# Shaping a minibinder against a DUF5615 protein

The target is a DUF5615 domain-containing protein from an Alphaproteobacteria bacterium, and the sequence used may cover just one of its domains. The binding site is helical, with exposed nonpolar side chains bordered by basic ones. All structures and binding outcomes here come from prediction, and none has been measured.

Target sequence: MSARDMASGLLFDECVDLTLAVPAFSPHAQIVLVRDILPGANDHVVLADARSRGFILVTEDAGFGRLLFHLKAPSPKGIILIALDPLPRHERLKRLMVIAAQALTHAQGAFVTIGPKTVRTRKL

Starting 68-residue binder: DLSDSFDWKKYGVDKDALEKRLDALIKAKDDEGIEKFAIQTINANGITSASDKEKFLDAVFKYVKENQ

Co-folded model of the target and the binder:
Amino acid sequence: MSARDMASGLLFDECVDLTLAVPAFSPHAQIVLVRDILPGANDHVVLADARSRGFILVTEDAGFGRLLFHLKAPSPKGIILIALDPLPRHERLKRLMVIAAQALTHAQGAFVTIGPKTVRTRKL
Amino acid sequence: DLSDSFDWKKYGVDKDALEKRLDALIKAKDDEGIEKFAIQTINANGITSASDKEKFLDAVFKYVKENQ
């Protein structure tokens, strides 16, 4: 039985660099891409789709924090925010490959932020 | 040479074969190919612990930097 069969599904926002994030997360979960099912959808539509599927949303857009915590939009199963922009590409790949399983575990019921040296968790 | 900070024996990974593959990819300037090869090697050899993945990727990218 693969880790994918035991884990939640992930909805990947269009801003996510698939060449880095898909290899890191695909061993652990089913991945659905916004670009395939809801091209050009706004953030509220993306959140609603992740919620309807019981999926964790993966994004690089910090604006989802405002939608969930300030504007009180209904939450998906969880959120993973990848905040690795300051790192060079090979360091971003390394970080994601190293932390993906932990981040996925922590993201159930939570907003998880993957930073260069930290994983921050805020309950939804 | 690929660094011994990663325990190649633990995973039965042939360092010489990896270096040959990396050398070809470096010569071709195939950065995407290097990333894919590193990921494939992690998966194929069951390098699943976070610490060992980090050491492996450090060794690969150090080697790439030194041999560009």

Binder helix 2 sets E35 against target R89 and L93, I39 against P23 and L93, and I42 against M97. From binder helix 3, K53, E54, L57, D58 and F61 cover target H90, K94, M97 and V98, with D58 forming a salt bridge to K94. Each mutant is made from the best design so far and compared with it.

## The two contact helices and their surroundings

K36L replaces a helix 2 lysine that has no lasting contact with the target. The change is predicted to be deleterious. Leucine makes no lasting contact either, so the contacts leave the result unexplained.

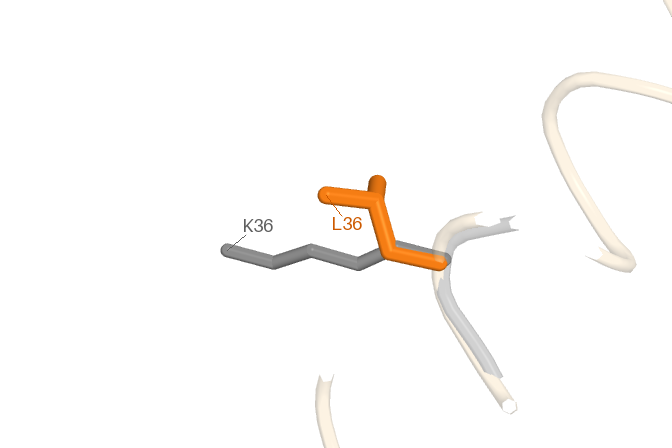
K36L, with no target residue near enough to draw; close-ups show the old side chain in gray, the new one in orange and target residues in blue. These views use one predicted model apiece and draw its polar contacts as dashes; the text follows the consensus of the predictions, so the two can differ.

L57Y + F61Y alters two helix 3 residues, the leucine lying against target K94 and M97 and the phenylalanine against H90. The modelled interface deteriorates sharply. Y57 adds target L93 and Y61 keeps H90, but binder E35 loses its packing with R89, and E54 with V98. Extra bulk may disturb the fit, though neither tyrosine can be blamed alone.

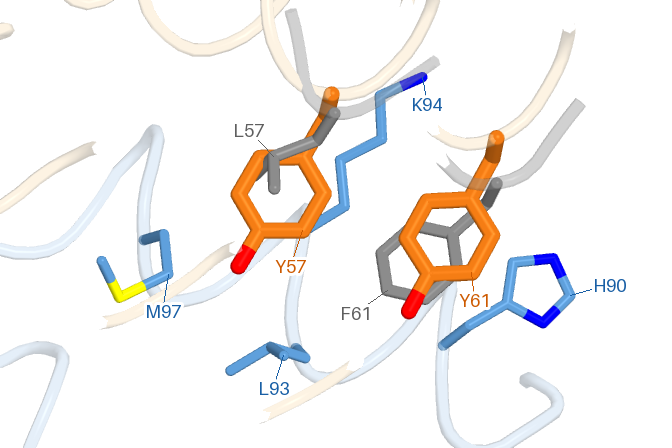
L57Y + F61Y beside target H90, L93, K94 and M97.

D1Q + T41V changes the binder's N-terminus and a helix 2 position, neither in steady contact with the target. The pair is predicted to be beneficial and is carried forward. The new residues also stay clear of the target, so the contacts offer no explanation and cannot say which change matters.

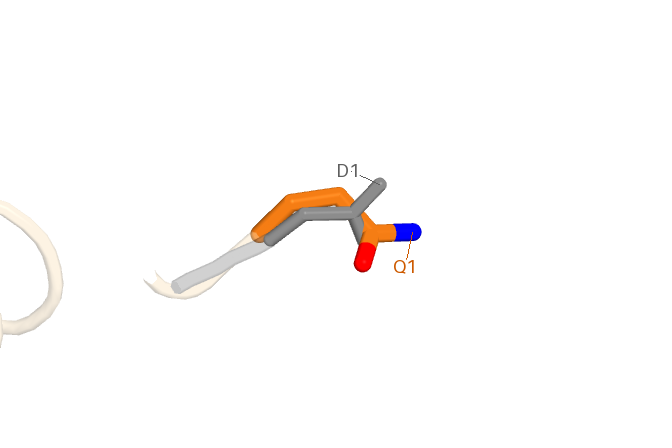
D1Q, with no target residue close enough to show.

E32Y + F61V replaces a helix 2 glutamate that grazes target T19, along with the ring resting on H90. This mutant is predicted to be strongly deleterious. Y32 meets target R89 and V61 still touches H90, while binder E54 loses V98. Valine may cover the histidine poorly, but the tyrosine could equally be responsible.

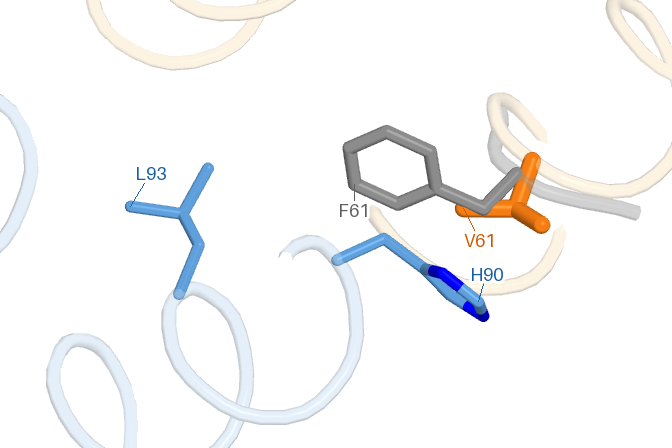
F61V with target H90 and L93.

## Around target M97

K53L removes a helix 3 lysine that hydrogen-bonds to the backbone of target M97. The modelled interface improves, and L53 is kept. Leucine nestles against the methionine, and this nonpolar contact is probably worth more than a hydrogen bond for which water competes.

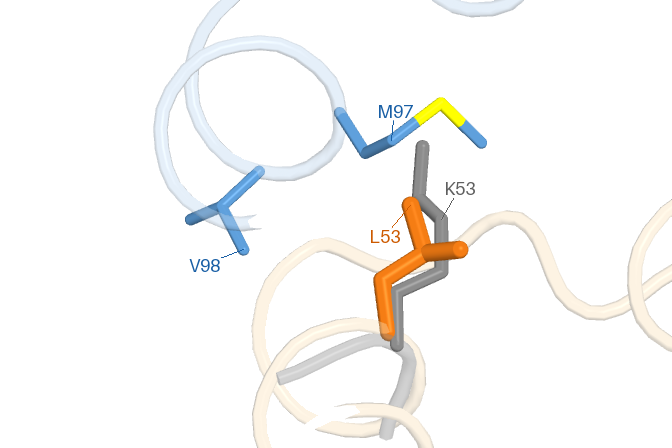
K53L next to target M97 and V98.

L53V shortens that same leucine, now in contact with target M97. The predicted effect is severely deleterious. Valine only brushes M97 and V98, which suggests that being nonpolar is insufficient without leucine's reach. Its branching near the backbone also suits a helix less well.

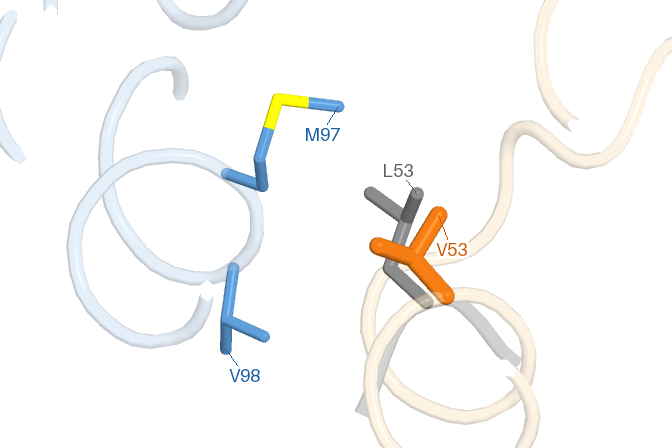
L53V next to target M97 and V98.

N43K adds a positive charge at a helix 2 position without a regular target partner. It is predicted to be neutral and is not retained. Lysine finds no partner either, and although binder E35 loses touch with target L93, that appears to cost little.

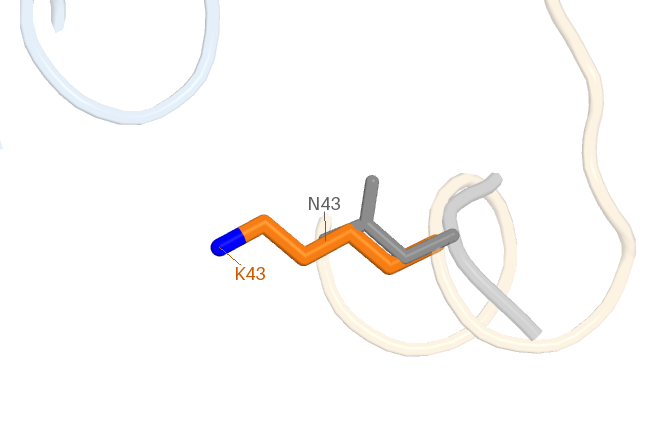
N43K, with no target residue within drawing range.

## The flanks at target R89 and V98

E35K reverses the charge of the helix 2 glutamate that lies against target R89 and L93 and forms a salt bridge with the arginine. The modelled interface deteriorates badly. No reliable binding arrangement emerges, plausibly because attraction to R89 has become repulsion.

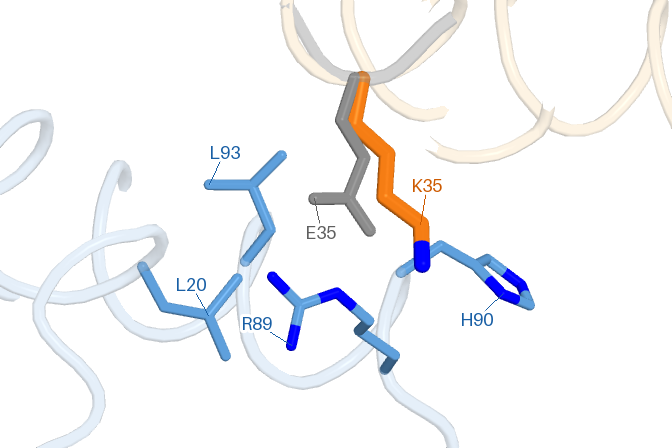
E35K laid onto the earlier design's pose, with target L20, R89, H90 and L93.

E54M swaps the helix 3 glutamate touching target V98 for methionine. This is predicted to be highly deleterious, and the binder can no longer be placed with confidence. A nonpolar residue might seem a natural neighbour for valine, so the old contact does not explain the loss. Possibly the negative charge matters with target K94 nearby.

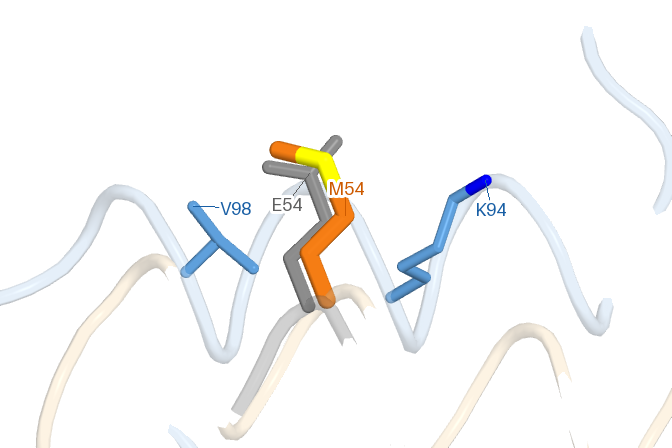
E54M near target K94 and V98.

E35L returns to the glutamate at target R89 and L93, exchanging its charge for a nonpolar side chain. The change is predicted to be beneficial and joins the best design so far. Leucine contacts target R89, H90 and L93, while binder E32 takes over the salt bridge to R89. Binder K36 and I39 now reach target T19, although I42 leaves M97. The likely gain is better nonpolar burial with the arginine still paired.

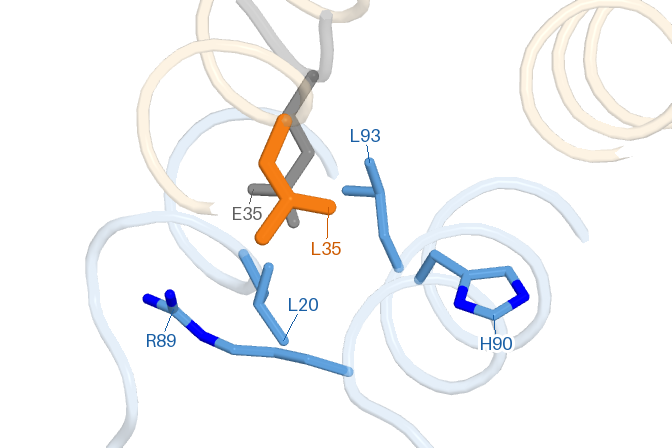
E35L among target L20, R89, H90 and L93.

## Across target T19, P23 and L93

I39G strips away the helix 2 side chain spanning target T19, P23 and L93. The modelled interface deteriorates. Glycine barely skims P23, L93 and M97. Helix 2 picks up contacts elsewhere, including L35 with target L20, while helix 3 loses contacts with M97 and V98. The binder seems to settle around the gap without making up for it.

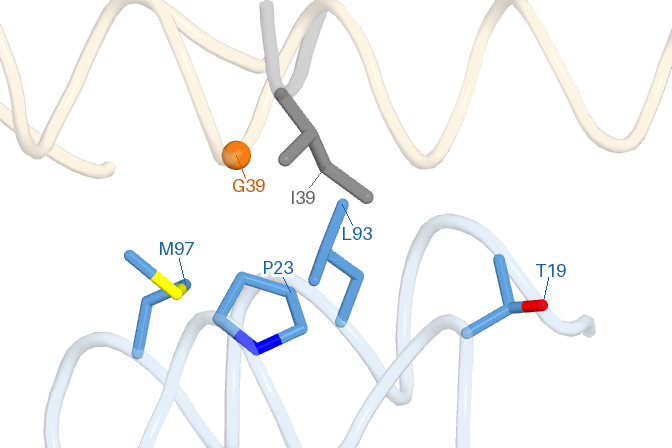
I39G with target T19, P23, L93 and M97.

I39F puts an aromatic ring in place of the same isoleucine over target T19, P23 and L93. It is predicted to be very deleterious, leaving no trustworthy placement. The ring is probably too large, and together with the glycine result this points to a space suited to a medium-sized side chain.

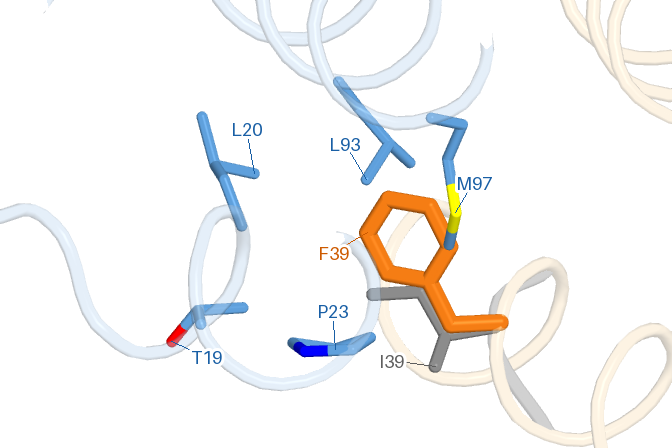
I39F laid onto the earlier design's pose, with target T19, L20, P23, L93 and M97.

## The rim and core of the interface

K36N + A50R changes the helix 2 lysine now touching target T19 and the helix 3 alanine against V98. The modelled interface deteriorates markedly. N36 hardly reaches T19, whereas R50 keeps the V98 contact and hydrogen-bonds to its backbone and to target Q102. Added hydrogen bonds evidently do not guarantee a predicted gain, though the two changes cannot be separated.

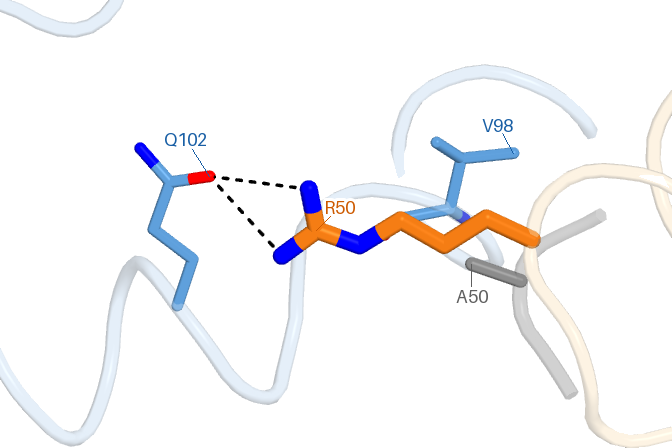
A50R beside target V98 and Q102.

L57G deletes the helix 3 side chain now seated among target L93, K94 and M97. The prediction is strongly deleterious, with no dependable docking position. Glycine presumably leaves a central cavity and may also loosen the helix.

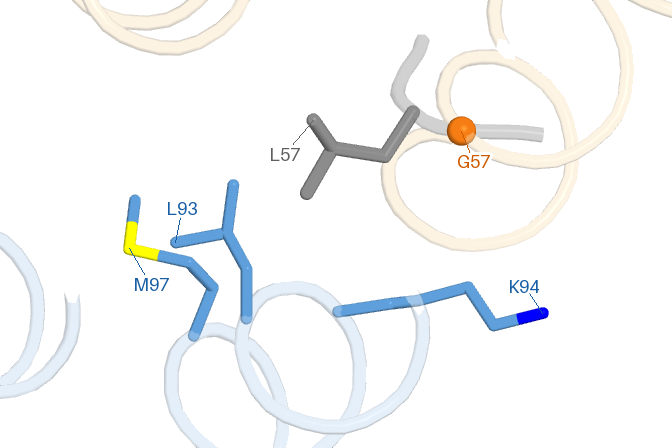
L57G with target L93, K94 and M97.

L57H offers a polar ring to those same target residues, L93, K94 and M97. The modelled interface deteriorates steeply. The binder shifts, bringing H57 against target P23 and P27 with a hydrogen bond to S26, and binder A50 loses V98. The original seat appears to need a nonpolar side chain of leucine's shape.

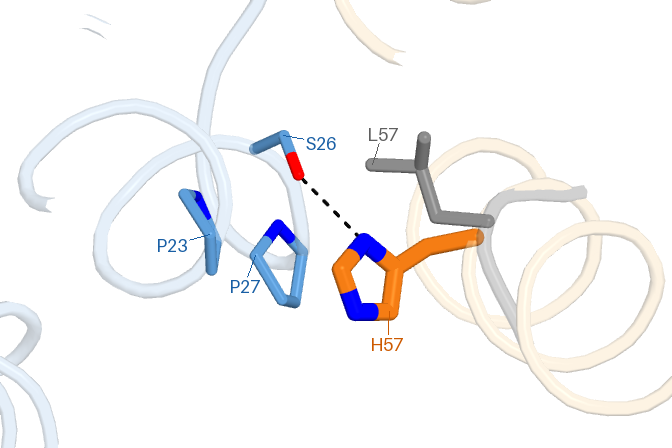
L57H with the old binder laid onto the new pose, showing target P23, S26 and P27.

L35Q makes the leucine against target R89, H90 and L93 polar. This change is predicted to be heavily deleterious. Glutamine retains L93 and hydrogen-bonds to target R89 and the T19 backbone, but binder E32 loses its salt bridge, and K36 and I39 lose their packing with T19. Glutamine probably falls short because it supplies neither leucine's nonpolar surface nor glutamate's complementary charge.

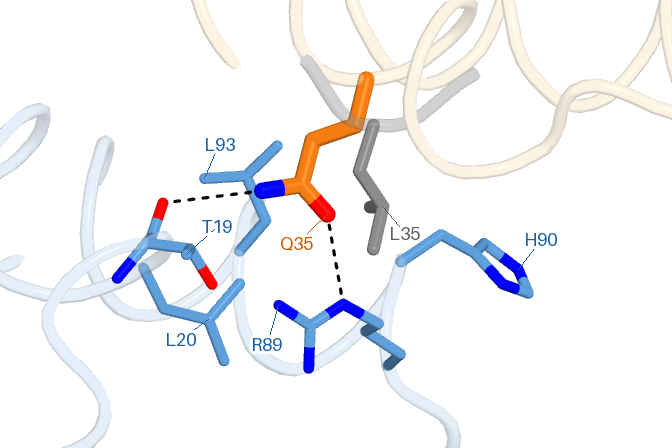
L35Q among target T19, L20, R89, H90 and L93.

## What the target asks of a binder

The best design overall is D1Q + E35L + T41V + K53L. Its modelled interface is confident and greatly improved over the start.

Final binder: QLSDSFDWKKYGVDKDALEKRLDALIKAKDDEGILKFAIQVINANGITSASDLEKFLDAVFKYVKENQ

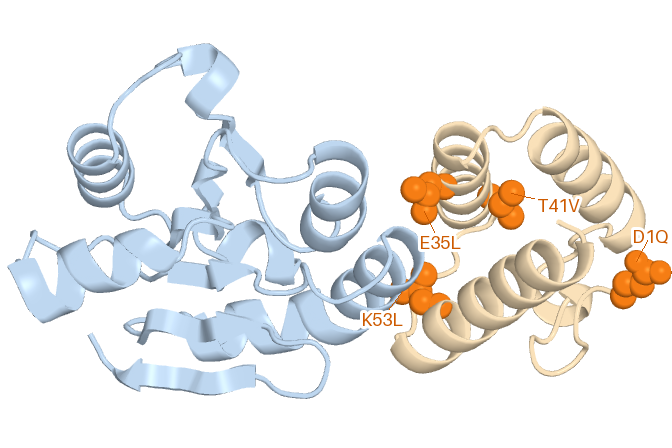
The final complex, with the target pale blue, the binder pale orange and side chains that differ from the start as orange spheres.

The predictions favor a core of medium-sized aliphatic side chains: binder L35 against target R89, H90 and L93, I39 across T19, P23 and L93, L53 on M97, and L57 among L93, K94 and M97. Around it they favor keeping acidic residues, with binder E32 paired to target R89, and E54 and D58 beside K94. Of these acids only E54 is changed alone, and D58 is untested. Binder F61 on target H90 and A50 on V98 are reasonable to retain, although the evidence comes only from paired changes, and K36 is preferred to leucine.

At binder positions, the predictions argue against lysine or glutamine at 35, glycine or phenylalanine at 39, a short side chain at 53, methionine at 54, and glycine or histidine at 57. Overall, they favor closely fitted nonpolar packing with the target's basic residues paired at the edges, and disfavor trading that packing for hydrogen bonds.